A nanobody against the loops of a fish lectin

The surface this nanobody covers is mostly loops, with a few strand residues among them, and it mixes exposed aromatic rings, acidic side chains and a glycine-rich stretch. It belongs to C-type lectin domain family 4 member E-like, from the Clupeocephala fishes.

Target sequence: MWRYFNHSLYHIGFQWGNWSQSRQYCREKSADLVIINSREEQEFVDSLSKGSFASFWIGLTDRDTEGVWKWVDGTALNTGYWDGGSPSNLNGNEDCVATDHNFYSLKSWNAVSCSNRLSLICEKRLF

Starting nanobody: QVQLQESGGGLVQAGGSLRLSCAASGNIVSRYRMGWYRQAPGKEREFVAAIDRYGETLYADSVKGRFTISRDNAKNTVYLQMNSLKPEDTAVYYCASLQSGYWGQGTQVTVSS

Modelled complex:
């Protein structure tokens, strides 16, 4: 099911896959992993994950250049909604970002291994 | 392939205490946020407590002051100390690492009046 917010459609997928597989899932639906670029969008996305008790891939990674976070559309991260202590890159390969509703809605992002198998949130822009 | 194994559930009288354990087969307790969740029959699963990799803790309001989450990184184990138990705490309790995507099978806690 797709939810409408601010000129985009959003889909929560409970498929269990790594970041690349999850991105491909979204791309096959003519969408991509979600891009979160406002407080209002973060609050909306968090509301979608509430009560699901899963961690969800979002469209943010630093795989191209370590420490330089970019969205799947190539734009740079502006404001991040990081959990405390994240990103830490403990093993030098926590290069993908997931979100979950376990703590504060505006501090929900964590950098984790791109190989972890998680759920996903897709976004499709309507224009 | 990480496995989470809960133990320590059982039947206890109201006002009593139980200590739940969650042993992980992989090195995830020191690296990821670990949490306890519970589900009573006919109800939605709810958050109970969590501890992040830096030791910061968060509790549901319904358990604050009565339950304590802790961990032992050397044993790769997370604990939930449950004191002053009430009948409404009756549920299956699950250990999980949402950031790694692993859940335990659950352990039953039953609190009799």
């Amino acid at each position: 099911m797709w939810r409408y917010f601010n000129h985009s459609l959003y889909h929560i997928g409970f498929q269990w896959g790594n970041w690349s597989q999850s991105r491909q899932y979204c791309r096959e639906k003519s969408a991509d992993l979600v891009i979160i670029n406002s407080r209002e969008e973060q609050e909306f996305v968090d509301s979608l994950s509430k009560g699901s008790f899963a961690s969800f891939w979002i469209g943010l990674t630093d795989r191209d250049t370590e420490g330089v976070w970019k969205w799947v559309d190539g734009t740079a991260l502006n404001t991040g909604y990081w959990d405390g202590g994240s990103p830490s890159n403990l093993n030098g390969n926590e290069d993908c970002v997931a979100t979950d509703h376990n703590f504060y809605s505006l501090k929900s992002w964590n950098a984790v291994s791109c190989s972890n198998r998680l759920s996903l949130i897709c976004e499709k822009r309507l224009f | 392939q990480v496995q989470l194994q809960e133990s320590g559930g059982g039947l206890v009288q109201a006002g009593g205490s139980l200590r739940l354990s969650c042993a992980a087969s992989g090195n995830i307790v020191s690296r990821y946020r670990m949490g306890w969740y519970r589900q009573a029959p006919g109800k939605e699963r709810e958050f109970v407590a969590a501890i992040d990799r830096y030791g910061e803790t968060l509790y549901a309001d319904s358990v604050k002051g009565r339950f304590t989450i802790s961990r032992d990184n050397a044993k790769n184990t997370v604990y939930l100390q449950m004191n002053s138990l009430k009948p409404e705490d009756t549920a299956v309790y699950y250990c999980a690492s949402l950031q790694s995507g692993y859940w335990g099978q659950g352990t039953q806690v039953t609190v009799s009046s």

Residues are numbered sequentially along each chain, without an antibody scheme. Every structure and outcome here is a prediction, with no measured affinity behind it. Each candidate carries mutations in the binder and is compared with the incumbent, the best design so far.

What happens with R to I at position 53 and L to I at position 98? The candidate is about level with the incumbent by the score, so the starting design stays. In CDR2, R53 gives up a hydrogen bond to target S88 and a salt bridge to target E94, and isoleucine finds no steady partner. In CDR3, residue 98 moves from target F53 and A54 to S55. The pose shifts and binder L58 reaches target N102, which may offset the losses.

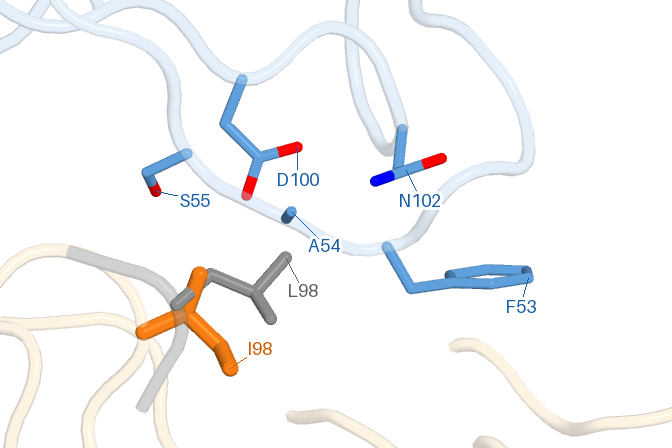
L to I at position 98 near target F53, A54 and S55, with the old side chain gray, the new one orange and target residues blue. Throughout, dashed lines are the polar contacts of just the one model drawn; some don't hold up in repeat predictions, and the text doesn't count them.

How about Y to S at position 32 and S to Y at position 100? This pair is predicted to destabilize the complex. Y32, in CDR1, rests against target V112 and hydrogen-bonds to N116, a reach serine probably cannot match. Binder S100, in CDR3, only grazes target N116, R117 and L118. The model cannot place the candidate reliably, so its new contacts are unknown.

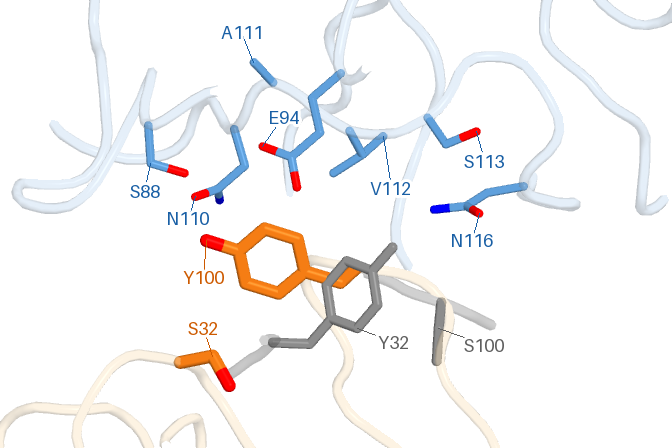
Y to S at position 32 and S to Y at position 100, with target V112, S113 and N116.

What do R to M at position 33 and R to T at position 53 do? By the model, they make the nanobody less likely to bind. CDR1's R33 forms salt bridges with target D83 and D100 and leans on N102, while binder R53 pairs with target E94. Removing two positive charges from an acidic surface plausibly explains why no dependable pose emerges.

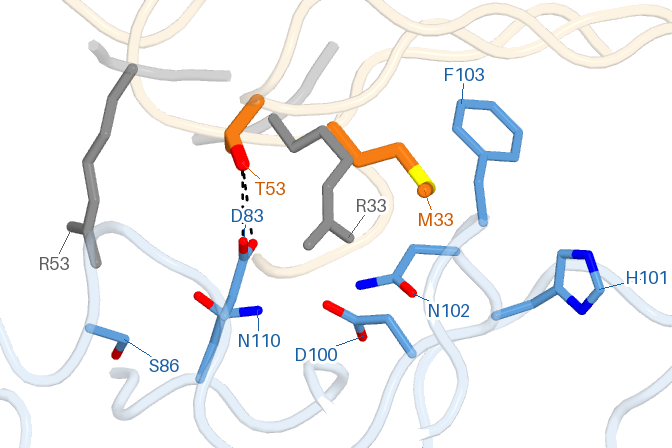
R to M at position 33 and R to T at position 53, with target D83, D100 and N102.

Next, what of R to S at position 31 and S to D at position 100? The result is inferior by the score, and its placement is uncertain. Both original residues are peripheral, with CDR1's R31 just brushing target N91 and E94. Such light contacts explain little, though a more negative binder may suit this surface poorly.

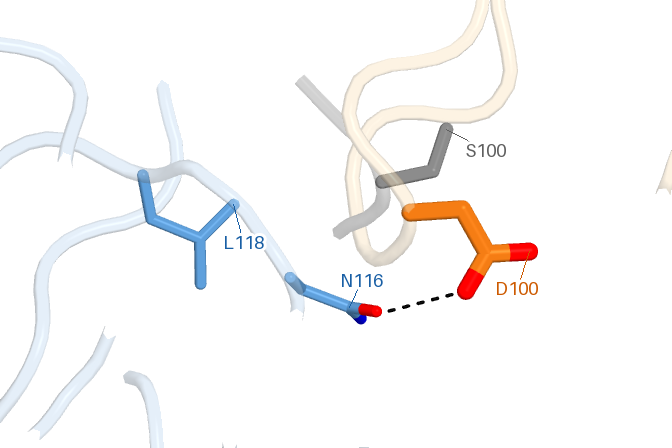
S to D at position 100, beside target N116 and L118.

Does anything change with R to S at position 53 and T to W at position 57? The model rates binding as less likely and offers no firm pose. Serine cannot reproduce the arginine's salt bridge to target E94. Tryptophan adds considerable bulk in CDR2, where T57 hardly meets target F103. Either mutation could be responsible.

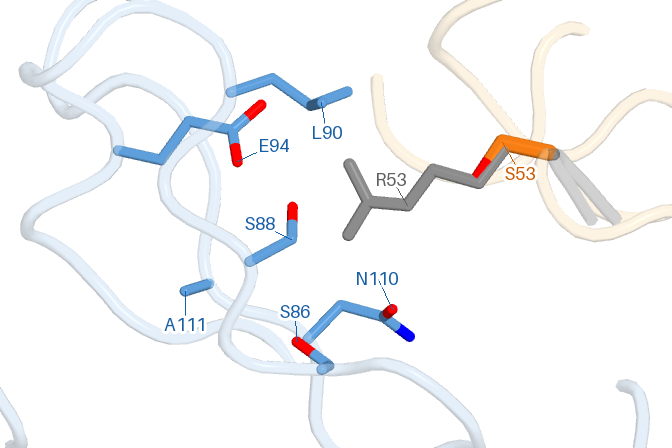
R to S at position 53, overlaid on the earlier design's pose, near target S88, L90 and E94.

What follows from R to K at position 33 and L to Y at position 98? A less stable complex is predicted, with no clear binding geometry. Lysine keeps the charge but lacks arginine's broad, forked tip, which serves target D83 and D100 together. Tyrosine may also be too large for leucine's place against target F53 and A54.

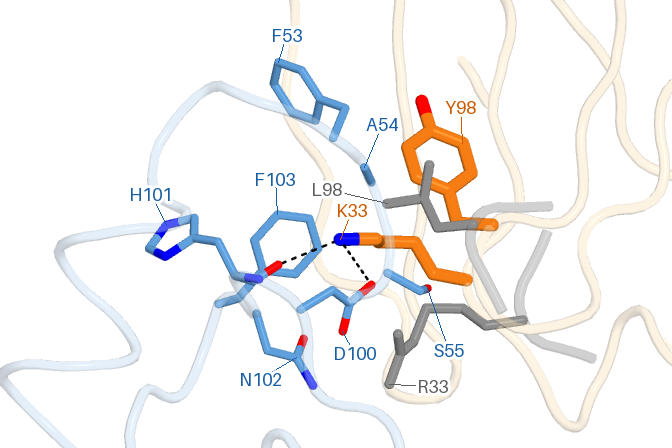
R to K at position 33 and L to Y at position 98, with target F53, A54 and D100.

How does the nanobody fare with A to G at position 50 and R to Y at position 53? It is inferior to the incumbent by the score. Glycine removes the CDR2 methyl group that touches target F103, and tyrosine has no positive charge for target E94. The candidate's pose is too uncertain to show what replaces those contacts.

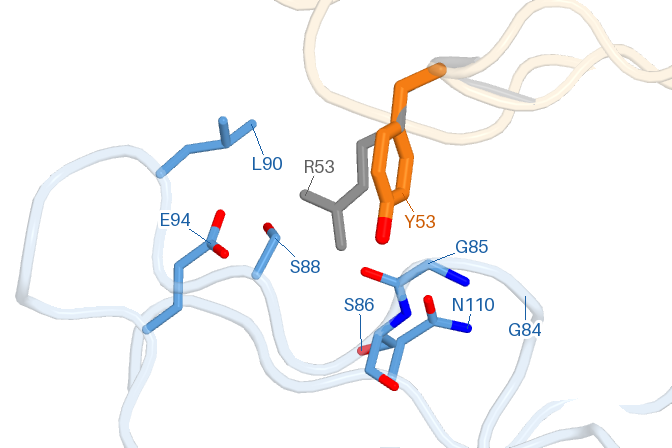
R to Y at position 53, superimposed on the earlier design's pose, near target G85, S88 and E94.

And T to D at position 57 with L to R at position 98? These are predicted to destabilize the complex, leaving its arrangement unresolved. T57 has little contact to lose, but L98 lies against the nonpolar target residues F53 and A54. Burying a charge there could be costly, although the new aspartate may contribute too.

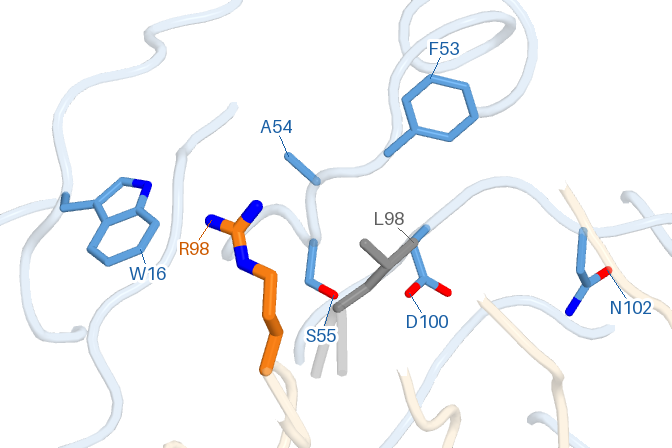
L to R at position 98, with target F53, A54 and D100.

Where do L to W at position 98 and G to Q at position 101 lead? They give a candidate that is less likely to bind, by the model, and that cannot be positioned with confidence. Binder G101 sits at the fringe of target W16, R117 and L118. Both mutations enlarge CDR3, so crowding is a reasonable guess.

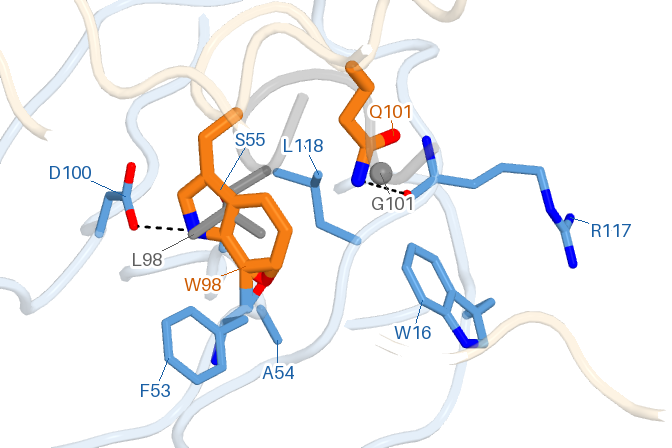
L to W at position 98 and G to Q at position 101, with target W16, F53 and L118.

What is the effect of R to T at position 53 and Q to N at position 99? The candidate is inferior by the score and has no trustworthy pose. Threonine removes the charge facing target E94, while asparagine shortens the CDR3 amide that lies against target N110. Their effects cannot be separated.

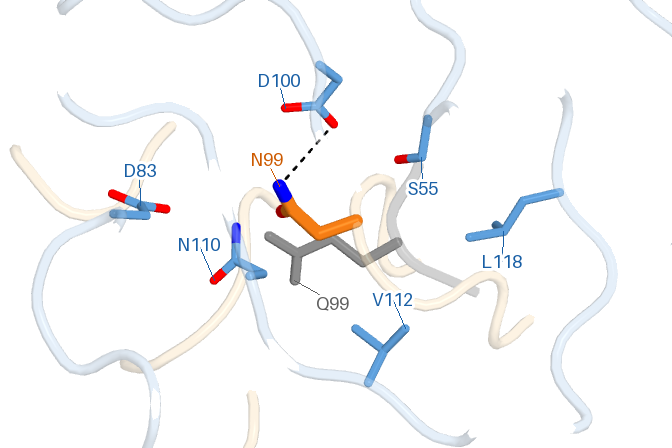
Q to N at position 99, near target D100, N110 and V112.

What about Y to S at position 32 with L to Y at position 58? Binding becomes less likely, by the model, and the pose is again undetermined. CDR2's L58 packs against target F103, where a rigid ring may fit differently. Both candidates with serine at position 32 fall behind, which suggests that the tyrosine's contacts with target V112 and N116 matter, though neither tests it alone.

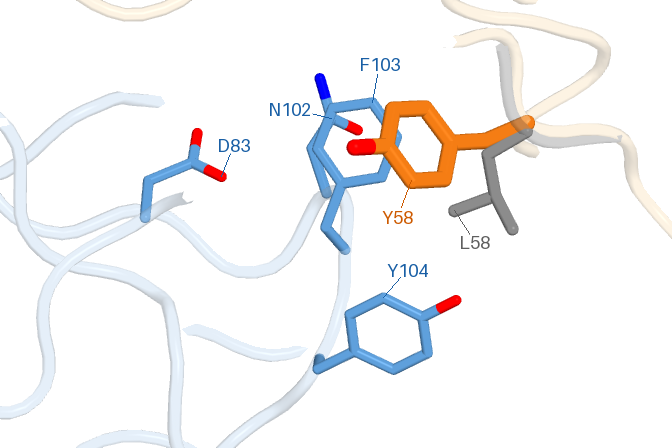
L to Y at position 58, placed on the earlier design's pose, beside target F103 and Y104.

How do D to N at position 52 and Y to G at position 54 compare? They are predicted to stabilize the complex greatly, and this candidate becomes the incumbent. In CDR2, D52 holds a negative charge close to target D83. Neutral asparagine instead hydrogen-bonds to D83 and nestles against it and G84. Binder Y54 lies across target G84 and G85, bonding to the G85 backbone, whereas glycine makes a backbone-to-backbone hydrogen bond with G84.

Binder R53 also gains contact with target G85 and a hydrogen bond to the A111 backbone, though binder E56 now sits near the like charge of D83. Relieved repulsion and a closer backbone fit probably work together, but neither mutation is isolated.

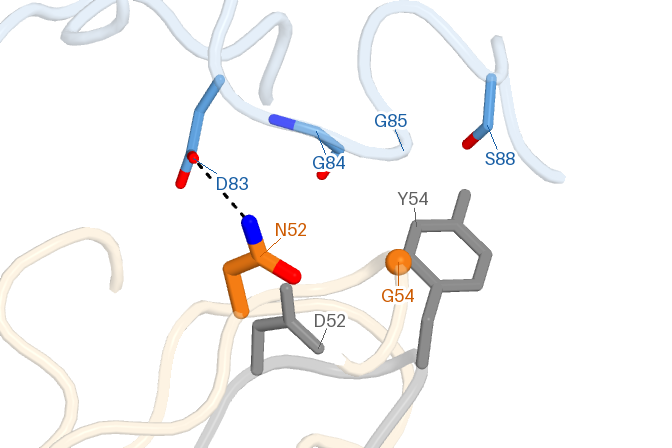
D to N at position 52 and Y to G at position 54, against target D83, G84 and G85.

From there, what do N to P at position 52 and G to R at position 54 bring? The candidate is far inferior by the score, with no credible pose. Proline cannot donate a hydrogen bond to target D83, and arginine adds a long side chain where the binder's backbone meets target G84. Both could distort the loop.

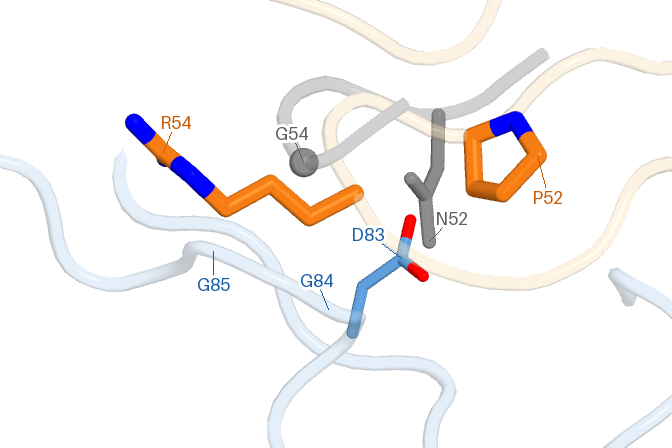
N to P at position 52 and G to R at position 54, with target D83, G84 and G85.

What if the mutations are N to D at position 52 and L to G at position 58? The model finds binding much less likely. Aspartate bonds to the backbone of target G84 but loses the link to D83, and glycine keeps only a faint touch on target F103. Binder R53 also loses its bond to target A111. Glycine at position 54 is still present, so it is not enough to carry the design through these losses.

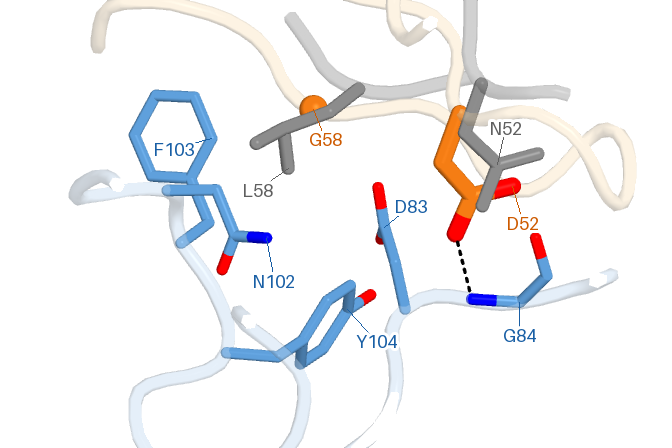
N to D at position 52 and L to G at position 58, with target D83, G84 and F103.

What comes of L to G at position 98 and G to L at position 101? The exchange is predicted to destabilize the complex severely, and no pose is convincing. It strips away the side chain touching target F53 and A54 and adds one where the binder only skims target W16. Leucine apparently cannot do the same job from there.

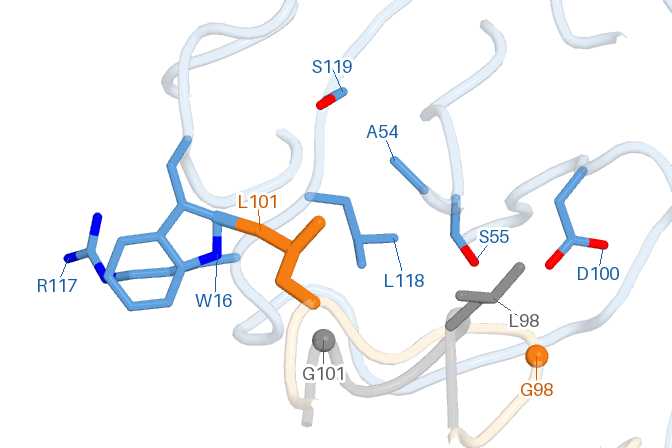
L to G at position 98 and G to L at position 101, with target W16, A54 and L118.

How does R to I at position 53 combine with Q to N at position 99? This candidate is superior by the score and takes over as incumbent. Isoleucine keeps the contact with target G85 but gives up the bonds to S88, E94 and A111. Asparagine drops glutamine's hydrogen bond to target D100, retains the N110 contact and the backbone bond to N116, and adds packing on V112. Binder L98 now touches target D100, while binder R33 loses its salt bridge to D83.

Closer packing may outweigh the lost polar bonds, but the contacts do not fully explain the gain. Each mutation has appeared before without benefit, with a different partner and the original CDR2, so context seems to matter.

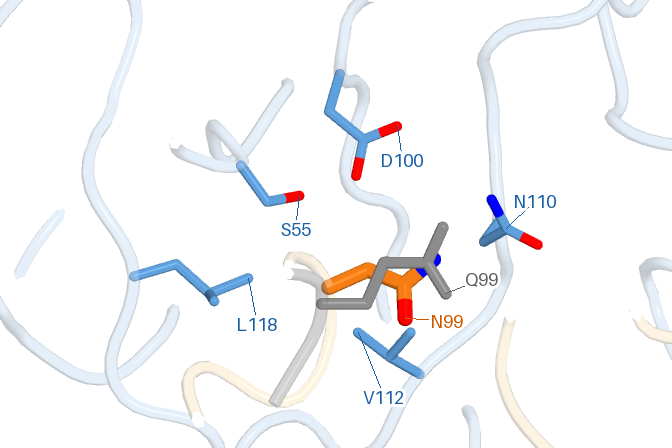
Q to N at position 99, with target D100, N110 and V112.

What results from N to L at position 52 and L to G at position 58? The nanobody is far less likely to bind, by the model, and finds no settled position. Leucine resembles asparagine in size but cannot hydrogen-bond to target D83. Glycine removes the side chain that now touches both target F103 and Y104.

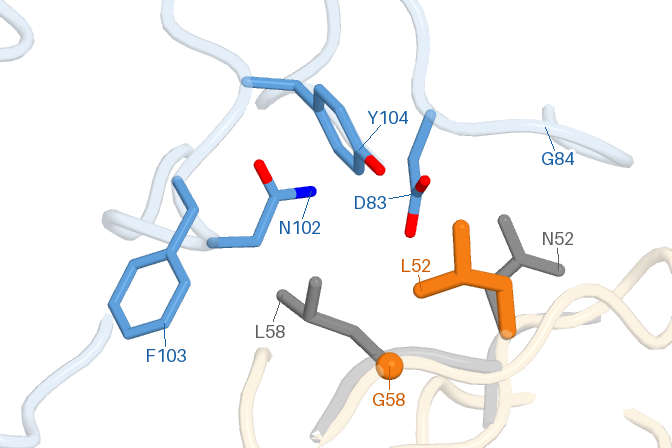
N to L at position 52 and L to G at position 58, overlaid on the earlier design's pose, near target D83, F103 and Y104.

What happens with G to P at position 54 and L to I at position 98? A large destabilization of the complex is predicted. Proline rests on target G84 and G85 but loses the backbone hydrogen bond. Isoleucine leaves target F53 for A54 and S55. Binder R33 regains its salt bridge to target D83, but binder Y32 loses its bond to N116 and binder N52 its packing on D83. Since isoleucine at 98 appeared earlier in a level candidate, proline is the likelier cause, though this is unproven.

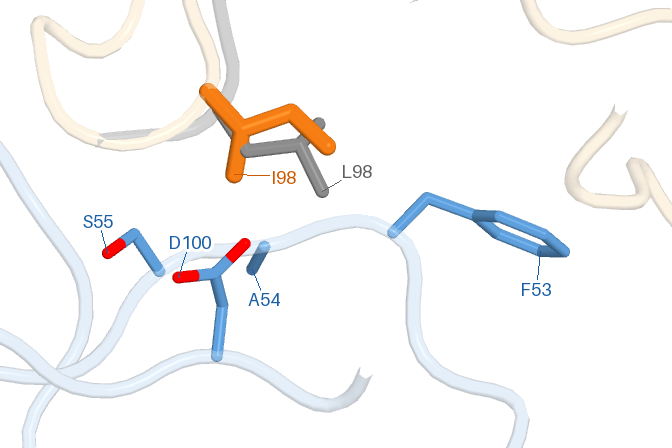
L to I at position 98, with target F53, A54, S55 and D100.

The best design overall carries D to N at position 52, R to I at position 53, Y to G at position 54 and Q to N at position 99. It is far superior to the start by the score, although its predicted interface is only moderately confident.

Final nanobody: QVQLQESGGGLVQAGGSLRLSCAASGNIVSRYRMGWYRQAPGKEREFVAAINIGGETLYADSVKGRFTISRDNAKNTVYLQMNSLKPEDTAVYYCASLNSGYWGQGTQVTVSS

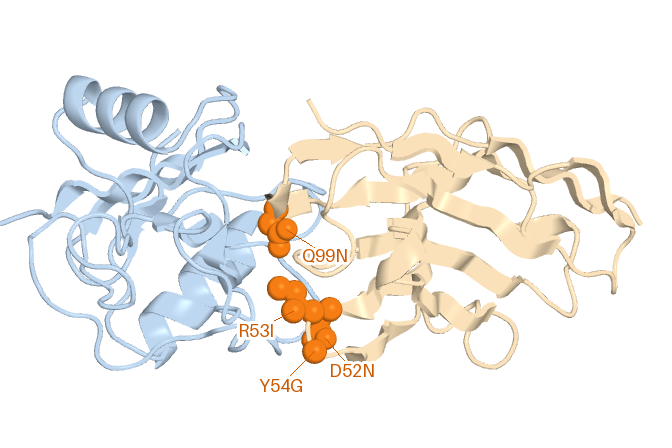
The final complex, with the target pale blue, the binder pale orange and side chains that differ from the start as orange spheres.

For this target, the predictions favor a CDR2 that fits closely against the target's D83, G84 and G85, with a neutral hydrogen-bonding amide at position 52 and glycine at 54. In that setting, isoleucine at 53 does well together with asparagine at 99, which meets target N110, V112 and N116. In CDR1, they favor keeping tyrosine at 32 for target V112 and N116 and arginine at 33 for target D100, while binder R31 pairs with target E94.

The target's exposed rings appear to want hydrophobic partners: binder L98 with framework Y37 and W103 on target F53, and binder L58 with framework F47 on target F103. With the caution that every mutation is tested in a pair, the predictions argue against aspartate or leucine at 52, proline at 52 or 54, glycine in place of L58 or L98, and bulky or charged replacements at 98.